# Reshaping a minibinder for a Sphingobium EthD domain

The target was an EthD domain-containing protein from Sphingobium.

Target sequence: MFKIMTLMKRKSGTSMQQLIDYYENTHSALGLKVWKEIGKAPKRYVRRYFRPMTFGTEQEDMGEAPEMPFDVAMELWFDSREDCEEFFRLGSAPPNGDLFAEDERRFLERDRSLMVVLEEHETDLSA

Starting minibinder: NEEEEKIAYYRMRVIVFISLQKEDGLITEEELKELIKKMKKLKTSEEVYKYYEEIFEKIKKRR

Modelled complex:
Amino acid sequence: MFKIMTLMKRKSGTSMQQLIDYYENTHSALGLKVWKEIGKAPKRYVRRYFRPMTFGTEQEDMGEAPEMPFDVAMELWFDSREDCEEFFRLGSAPPNGDLFAEDERRFLERDRSLMVVLEEHETDLSA
Amino acid sequence: NEEEEKIAYYRMRVIVFISLQKEDGLITEEELKELIKKMKKLKTSEEVYKYYEEIFEKIKKRR
Repeated sequence: MFKIMTLMKRKSGTSMQQLIDYYENTHSALGLKVWKEIGKAPKRYVRRYFRPMTFGTEQEDMGEAPEMPFDVAMELWFDSREDCEEFFRLGSAPPNGDLFAEDERRFLERDRSLMVVLEEHETDLSA
Repeated sequence: NEEEEKIAYYRMRVIVFISLQKEDGLITEEELKELIKKMKKLKTSEEVYKYYEEIFEKIKKRR
């Protein structure tokens, strides 16, 4: 599997719940519609919303939550790197790219996004 | 404005694609920098997308 993750920050002045509501109900639906039209979709599409936790740290004693650089990680999985590359090529072709550019502006600080390829190392815990 | 946001979006797609090629060793850091310099001279979102397709096809042929 070829796996990518995009780390994103919500638009200034919006809440975590507004981020979740928009991404789940509007933006993800736009994605599915475009993917159906281009005939290419990821094997997996996951949004992982961050819920900051502090425990065993002196920061809790100061009464301040840490500022988070990102609010959500989105994962896309593909059978191959070539599938991923073709997916983004077709998905960004006008007018699709225009639609994504406009929609992301509504709920994300797009210039704060970071995209990574995941190198996974797994420990087998089965007995 | 809307055109500026589109240009930024398509530039991001170019950067992501060519960064993958550098990570794979298919292009050098020098080639990456030259591709970015050429990209930044483009004035419209359509020009940036066309450039992306051109790079995509060139890379595909190298493989």

Every structure here, and every gain or loss in binding, was computed rather than measured.

## Where helices 1 and 3 meet the target

The Q21D mutation was predicted to compromise affinity severely relative to the starting design, the first incumbent. Q21, on binder helix 1, had hydrogen-bonded to the target's R81 and E85, and the variant could not be placed reliably on the target. Aspartate might suit the arginine, but it is shorter than glutamine, cannot donate a hydrogen bond and probably repelled the glutamate.

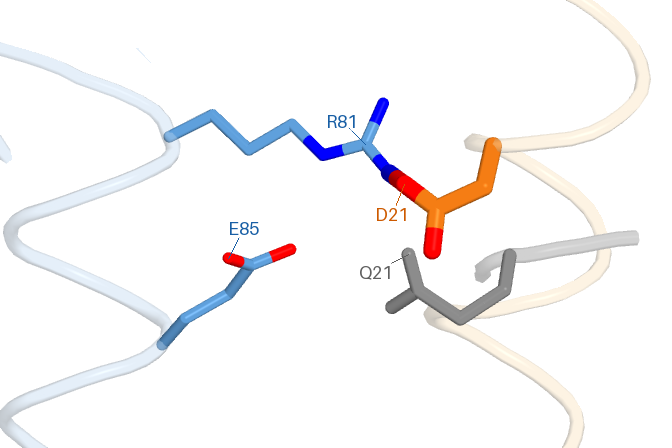
Q21D beside target R81 and E85, with the old side chain in gray, the new one in orange and target residues in blue. Dashes in these pictures mark polar contacts in a single prediction; the text goes by what most predictions agree on, which may be fewer bonds.

The next entry, Y49Q, was a large predicted regression from the incumbent. The tyrosine on binder helix 3 had rested against the target's A93 and P94, and no trustworthy binding mode emerged without it. A flexible, polar glutamine was probably a poor substitute for a flat ring on this nonpolar patch.

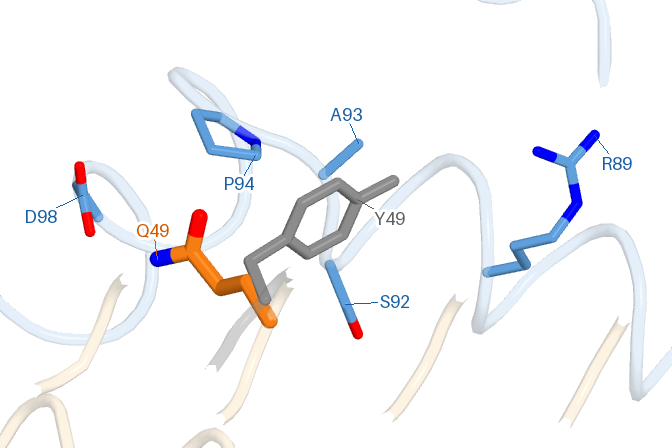
Y49Q with target R89, S92, A93, P94 and D98.

According to the prediction, the variant combining A8K and Y52N bound far worse than the incumbent. Binder A8, on helix 1, had only grazed target R110, while Y52 on helix 3 had lain against target R89. The variant's position was uncertain, so either a new positive charge near an arginine or the loss of an aromatic surface could have been responsible.

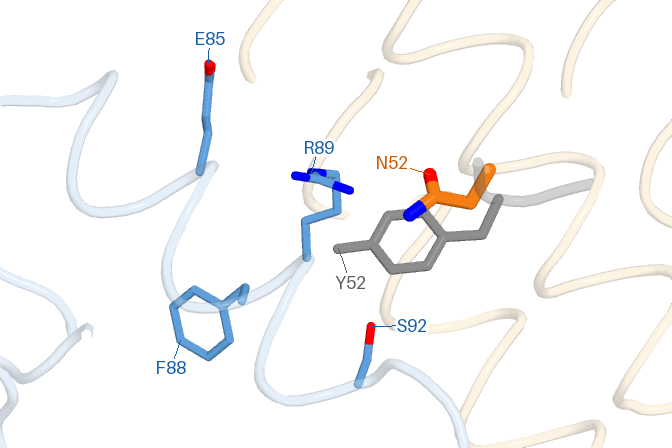
Y52N with target E85, F88, R89 and S92.

As for Y10L with D24I, both on helix 1, the modelled binder ended up binding worse. Y10 had touched target G97 and hydrogen-bonded to target S92 and D98, whereas leucine merely rested on S92. Isoleucine stayed against target R81 but gave up the aspartate's salt bridge. Binder E5 also traded its bonds with target R110 for a salt bridge to R105. Losing the tyrosine hydroxyl was a plausible cost, though it was not tested alone.

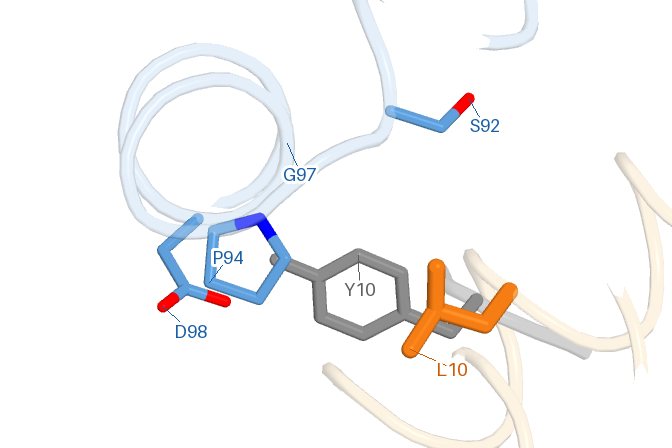
Y10L with target S92, P94, G97 and D98.

According to the structural model, L20V sharply decreased binding, leaving no dependable picture of the complex. This helix 1 leucine had only brushed the target's F2, R81, E85 and V117, so its contacts did not explain such a large effect. Valine's shorter reach and lower preference for helices may have mattered. The starting design remained the incumbent.

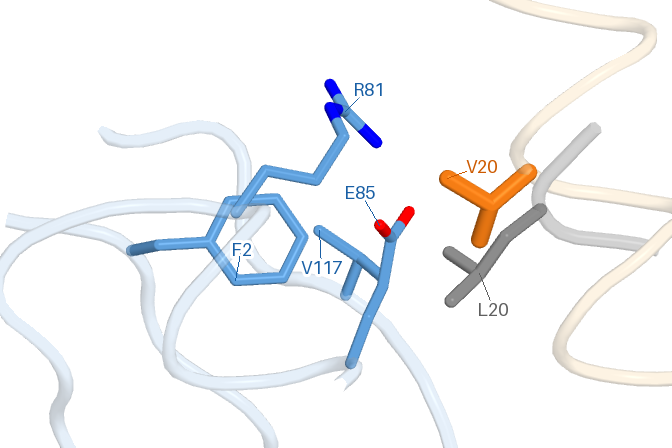
L20V with target F2, R81, E85 and V117.

## The target's P94 loop and the helix beyond it

The Y49W mutation boosted predicted affinity and was carried forward. Tryptophan kept the tyrosine's contacts with target A93 and P94 and extended to R89 and S92. Elsewhere, binder Y9 gained a hydrogen bond to target S92, and binder Y10 settled against target P94. Together with the glutamine result, this suggested that the site rewarded a broad aromatic face.

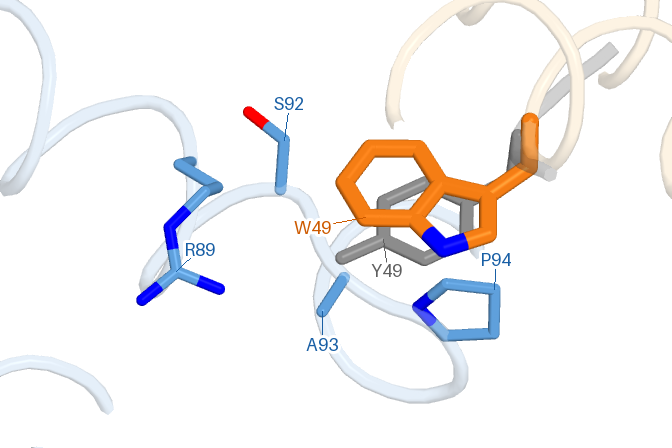
Y49W with target R89, S92, A93 and P94.

The entry pairing K6F with M12R, both on helix 1, was a computed improvement on the incumbent and replaced it. Lysine had leaned on target D98, while phenylalanine covered A101 and E102 as well. Methionine had made no lasting contact, but arginine formed a salt bridge with target E104 and lay against target R110 despite their shared charge. Wider packing and the new charge pair could each have helped.

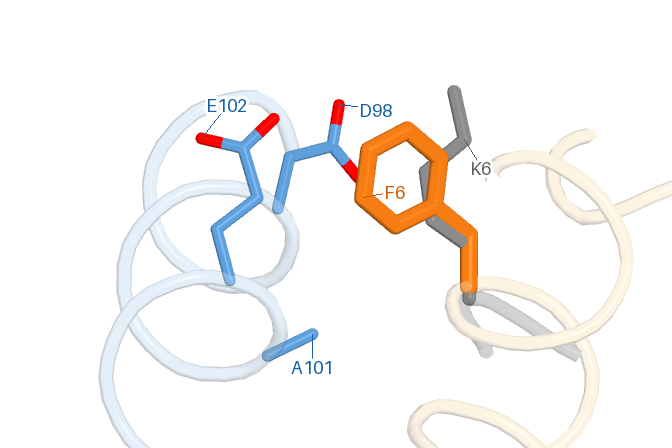
K6F with target D98, A101 and E102.

## Along the target helix carrying E85 and R89

The variant with L20Q and F56E was predicted to bind far worse than the incumbent. Binder L20 had lightly touched target R81, E85 and V117, and F56 on helix 3 had packed against target E85 and R89. No convincing complex emerged. Both mutations removed nonpolar surface, and the new glutamate may also have been repelled by target E85.

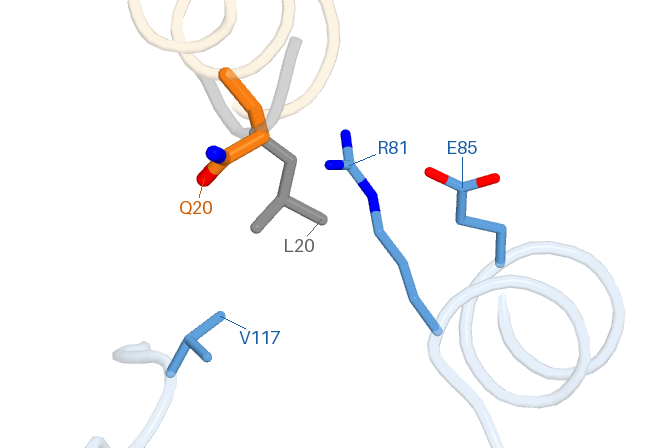
L20Q with target R81, E85 and V117.

With E53T and F56P, the binder ended up with much weaker predicted binding and no well-defined placement. In the incumbent, E53 only skimmed target R89, while F56 sat against both that residue and E85. Proline removed the ring and probably distorted helix 3, since it lacks the backbone NH that a helix uses for hydrogen bonding. Threonine's share of the damage was unknown.

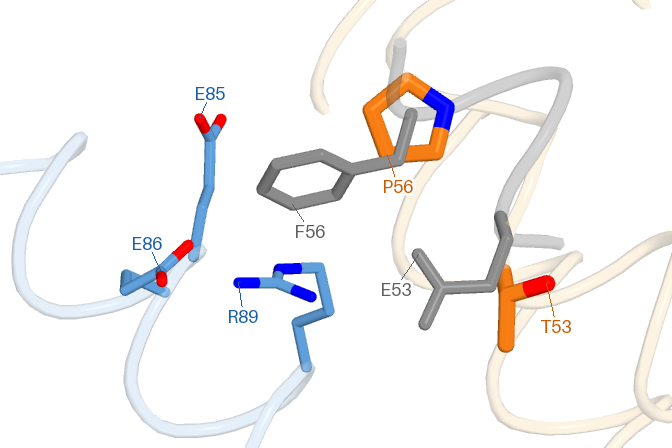
F56P and E53T laid onto the earlier design's pose, with target E85, E86 and R89.

In the structural model, W49Q greatly decreased binding. Where tryptophan had covered target R89, S92, A93 and P94, glutamine scarcely reached the last two, and binder Y9 lost its hydrogen bond to target S92. Glutamine had now fallen short of both aromatic residues, strengthening the case for a large ring here. W49 stayed.

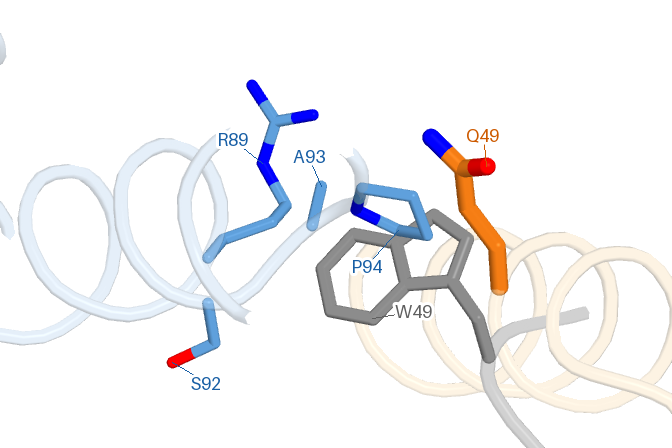
W49Q with target R89, S92, A93 and P94.

## The two ends of binder helix 1

Together, the E5D and E23Y mutations raised predicted affinity, and both were kept. Near the start of the helix, E5 had rested on target R105, whereas the shorter aspartate formed salt bridges with target R105 and R110. Near the other end, E23 had lacked a consistent partner, but tyrosine reached target V117. Binder L20 also came against target F2. The gain could have reflected better charge placement, added nonpolar contact or both.

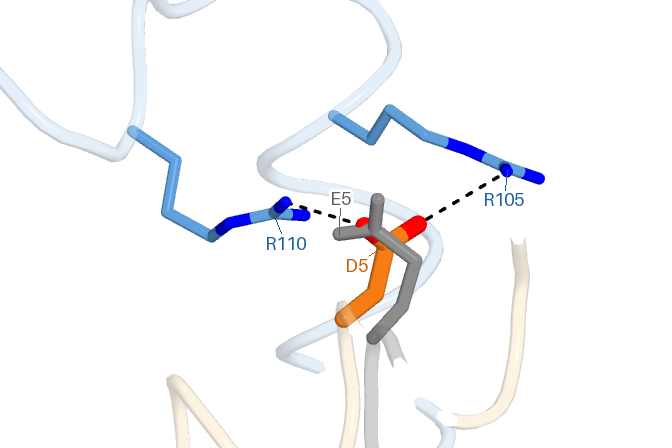
E5D with target R105 and R110.

The entry combining D24A and L26D was a predicted improvement and became the incumbent. Alanine stayed against target R81 without the old salt bridge. In the adjoining binder loop, where L26 had made no regular target contact, the new aspartate paired with that same arginine. In effect the negative charge moved from helix to loop, perhaps finding a better angle while leaving a helix-friendly alanine behind.

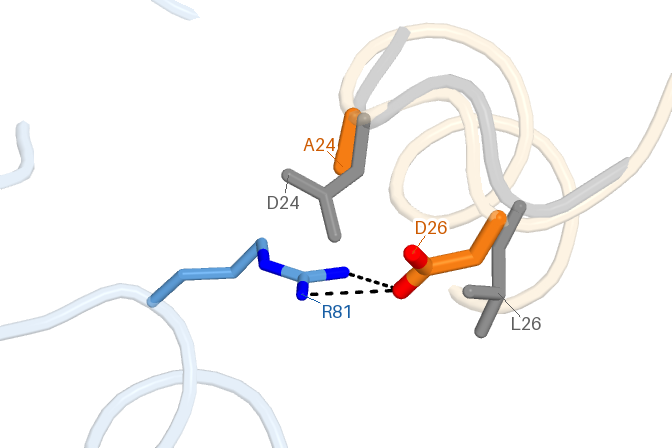
D24A and L26D with target R81.

## The central face and the binder's tail

By the prediction, the variant carrying R13K, A24P, Y52L and F56S bound far worse than the incumbent. On helix 1, lysine still touched target S92 but lacked the arginine's hydrogen bond, and binder Y9 lost its hold on that serine too. Proline remained against target R81, though it may have strained the helix. On helix 3, leucine and serine only grazed target R89, where both rings had packed. That loss was a likely contributor, but the mutations could not be separated.

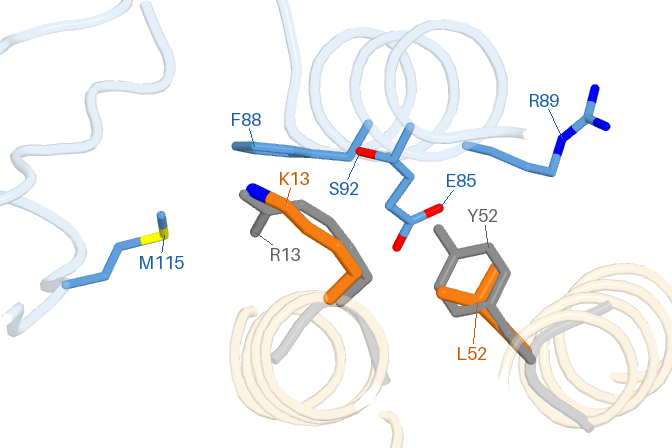
R13K and Y52L with target E85, F88, R89, S92 and M115.

As for A24L, D26A, F56R and R63V, the binder came out with far poorer computed binding. Leucine preserved the contact with target R81, but D26A removed the salt bridge to it, and binder Q21 lost its hydrogen bond there. Arginine at position 56 paired with target E86, yet gave up the ring's contact with E85 and brought positive charge near R89. In the tail, R63V removed both a salt bridge to target E85 and a like-charge approach to R81. The new charge pair apparently could not offset the losses.

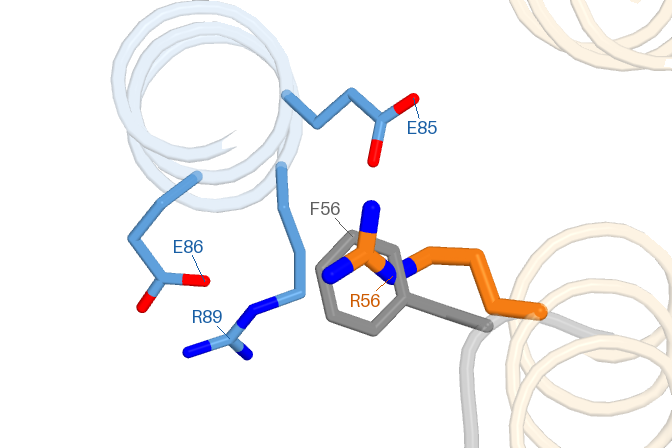
F56R with target E85, E86 and R89.

## Helix 1 across from target S92

According to the model, Y9H with R63D decreased binding, so neither was kept. Binder Y9 had hydrogen-bonded to target S92 and packed against S92, G97, F100 and A101. The smaller histidine bonded to the backbone of target G97 and touched only G97 and A101. In the tail, aspartate found no stable partner to replace the arginine's salt bridge with target E85. Either loss could have accounted for the decline.

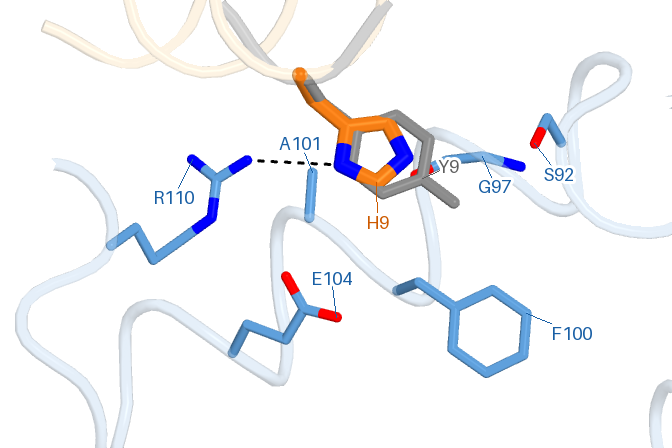
Y9H with target S92, G97, F100, A101, E104 and R110.

The E2K, R13Q, V16N and I18V mutations, all on helix 1, jointly boosted predicted affinity and were adopted. E2K turned a like-charge encounter with target E102 into a salt bridge. Glutamine preserved the arginine's hydrogen bond to target S92, asparagine lay on target M115 as valine had, and position 18 still made no persistent contact. Binder A8 now packed on target R110, while binder Y9 and R12 engaged target E104, the latter restoring its earlier salt bridge. The charge reversal offered the simplest explanation, although no variant isolated it.

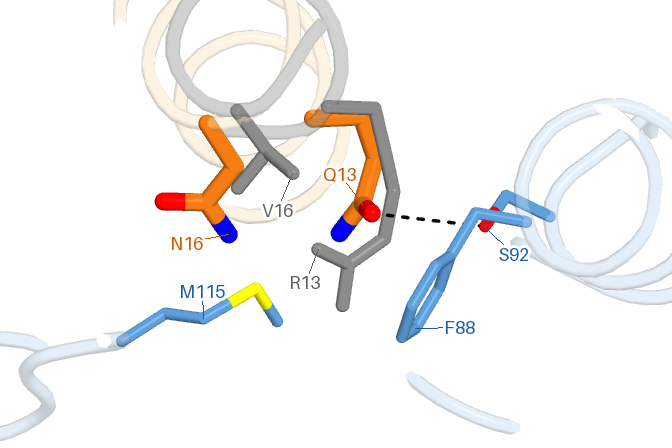
R13Q and V16N with target F88, S92 and M115.

## The interface as a whole

That last variant was the best overall, with far better predicted binding than the start and a confidently modelled interface. It carried E2K, E5D, K6F, M12R, R13Q, V16N, I18V, E23Y, D24A, L26D and Y49W.

Final sequence: NKEEDFIAYYRRQVINFVSLQKYAGDITEEELKELIKKMKKLKTSEEVWKYYEEIFEKIKKRR

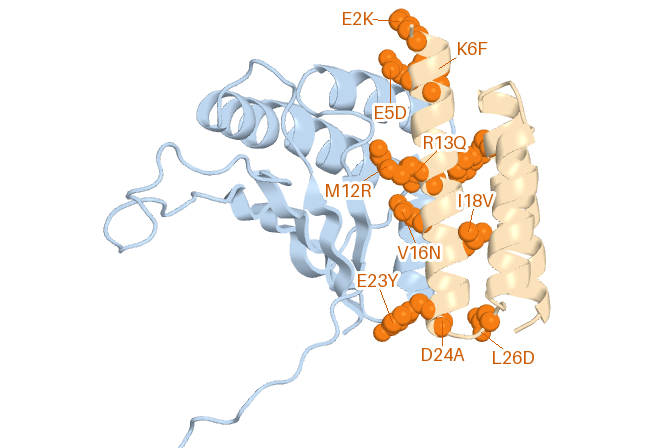
The final complex, with the target in pale blue, the binder in pale orange and side chains that differ from the start as orange spheres.

The clearest preferences came from single mutations. The predictions favored a large aromatic at binder position 49, with tryptophan the best tried, over the target's R89, S92, A93 and P94. They also favored leucine over valine at position 20, and glutamine over aspartate at 21, where a neutral amide could hydrogen-bond to the oppositely charged R81 and E85 of the target.

Combined mutations gave less direct support for aromatic rings at binder positions 6, 9 and 10 along the target's S92 to E104 stretch, at 23 against target V117, and at 52 and 56 against target R89. The better-predicted designs kept a hydrogen bond from position 13 to target S92 and matched charges around the edges: binder K2 with target E102, binder D5 with target R105 and R110, binder R12 with target E104, and binder D26 with target R81.

The predictions argued against trading interface rings for smaller or more polar side chains, putting proline in the contacting helices, leaving target R81 without an acidic partner, or placing an acid directly opposite target E85.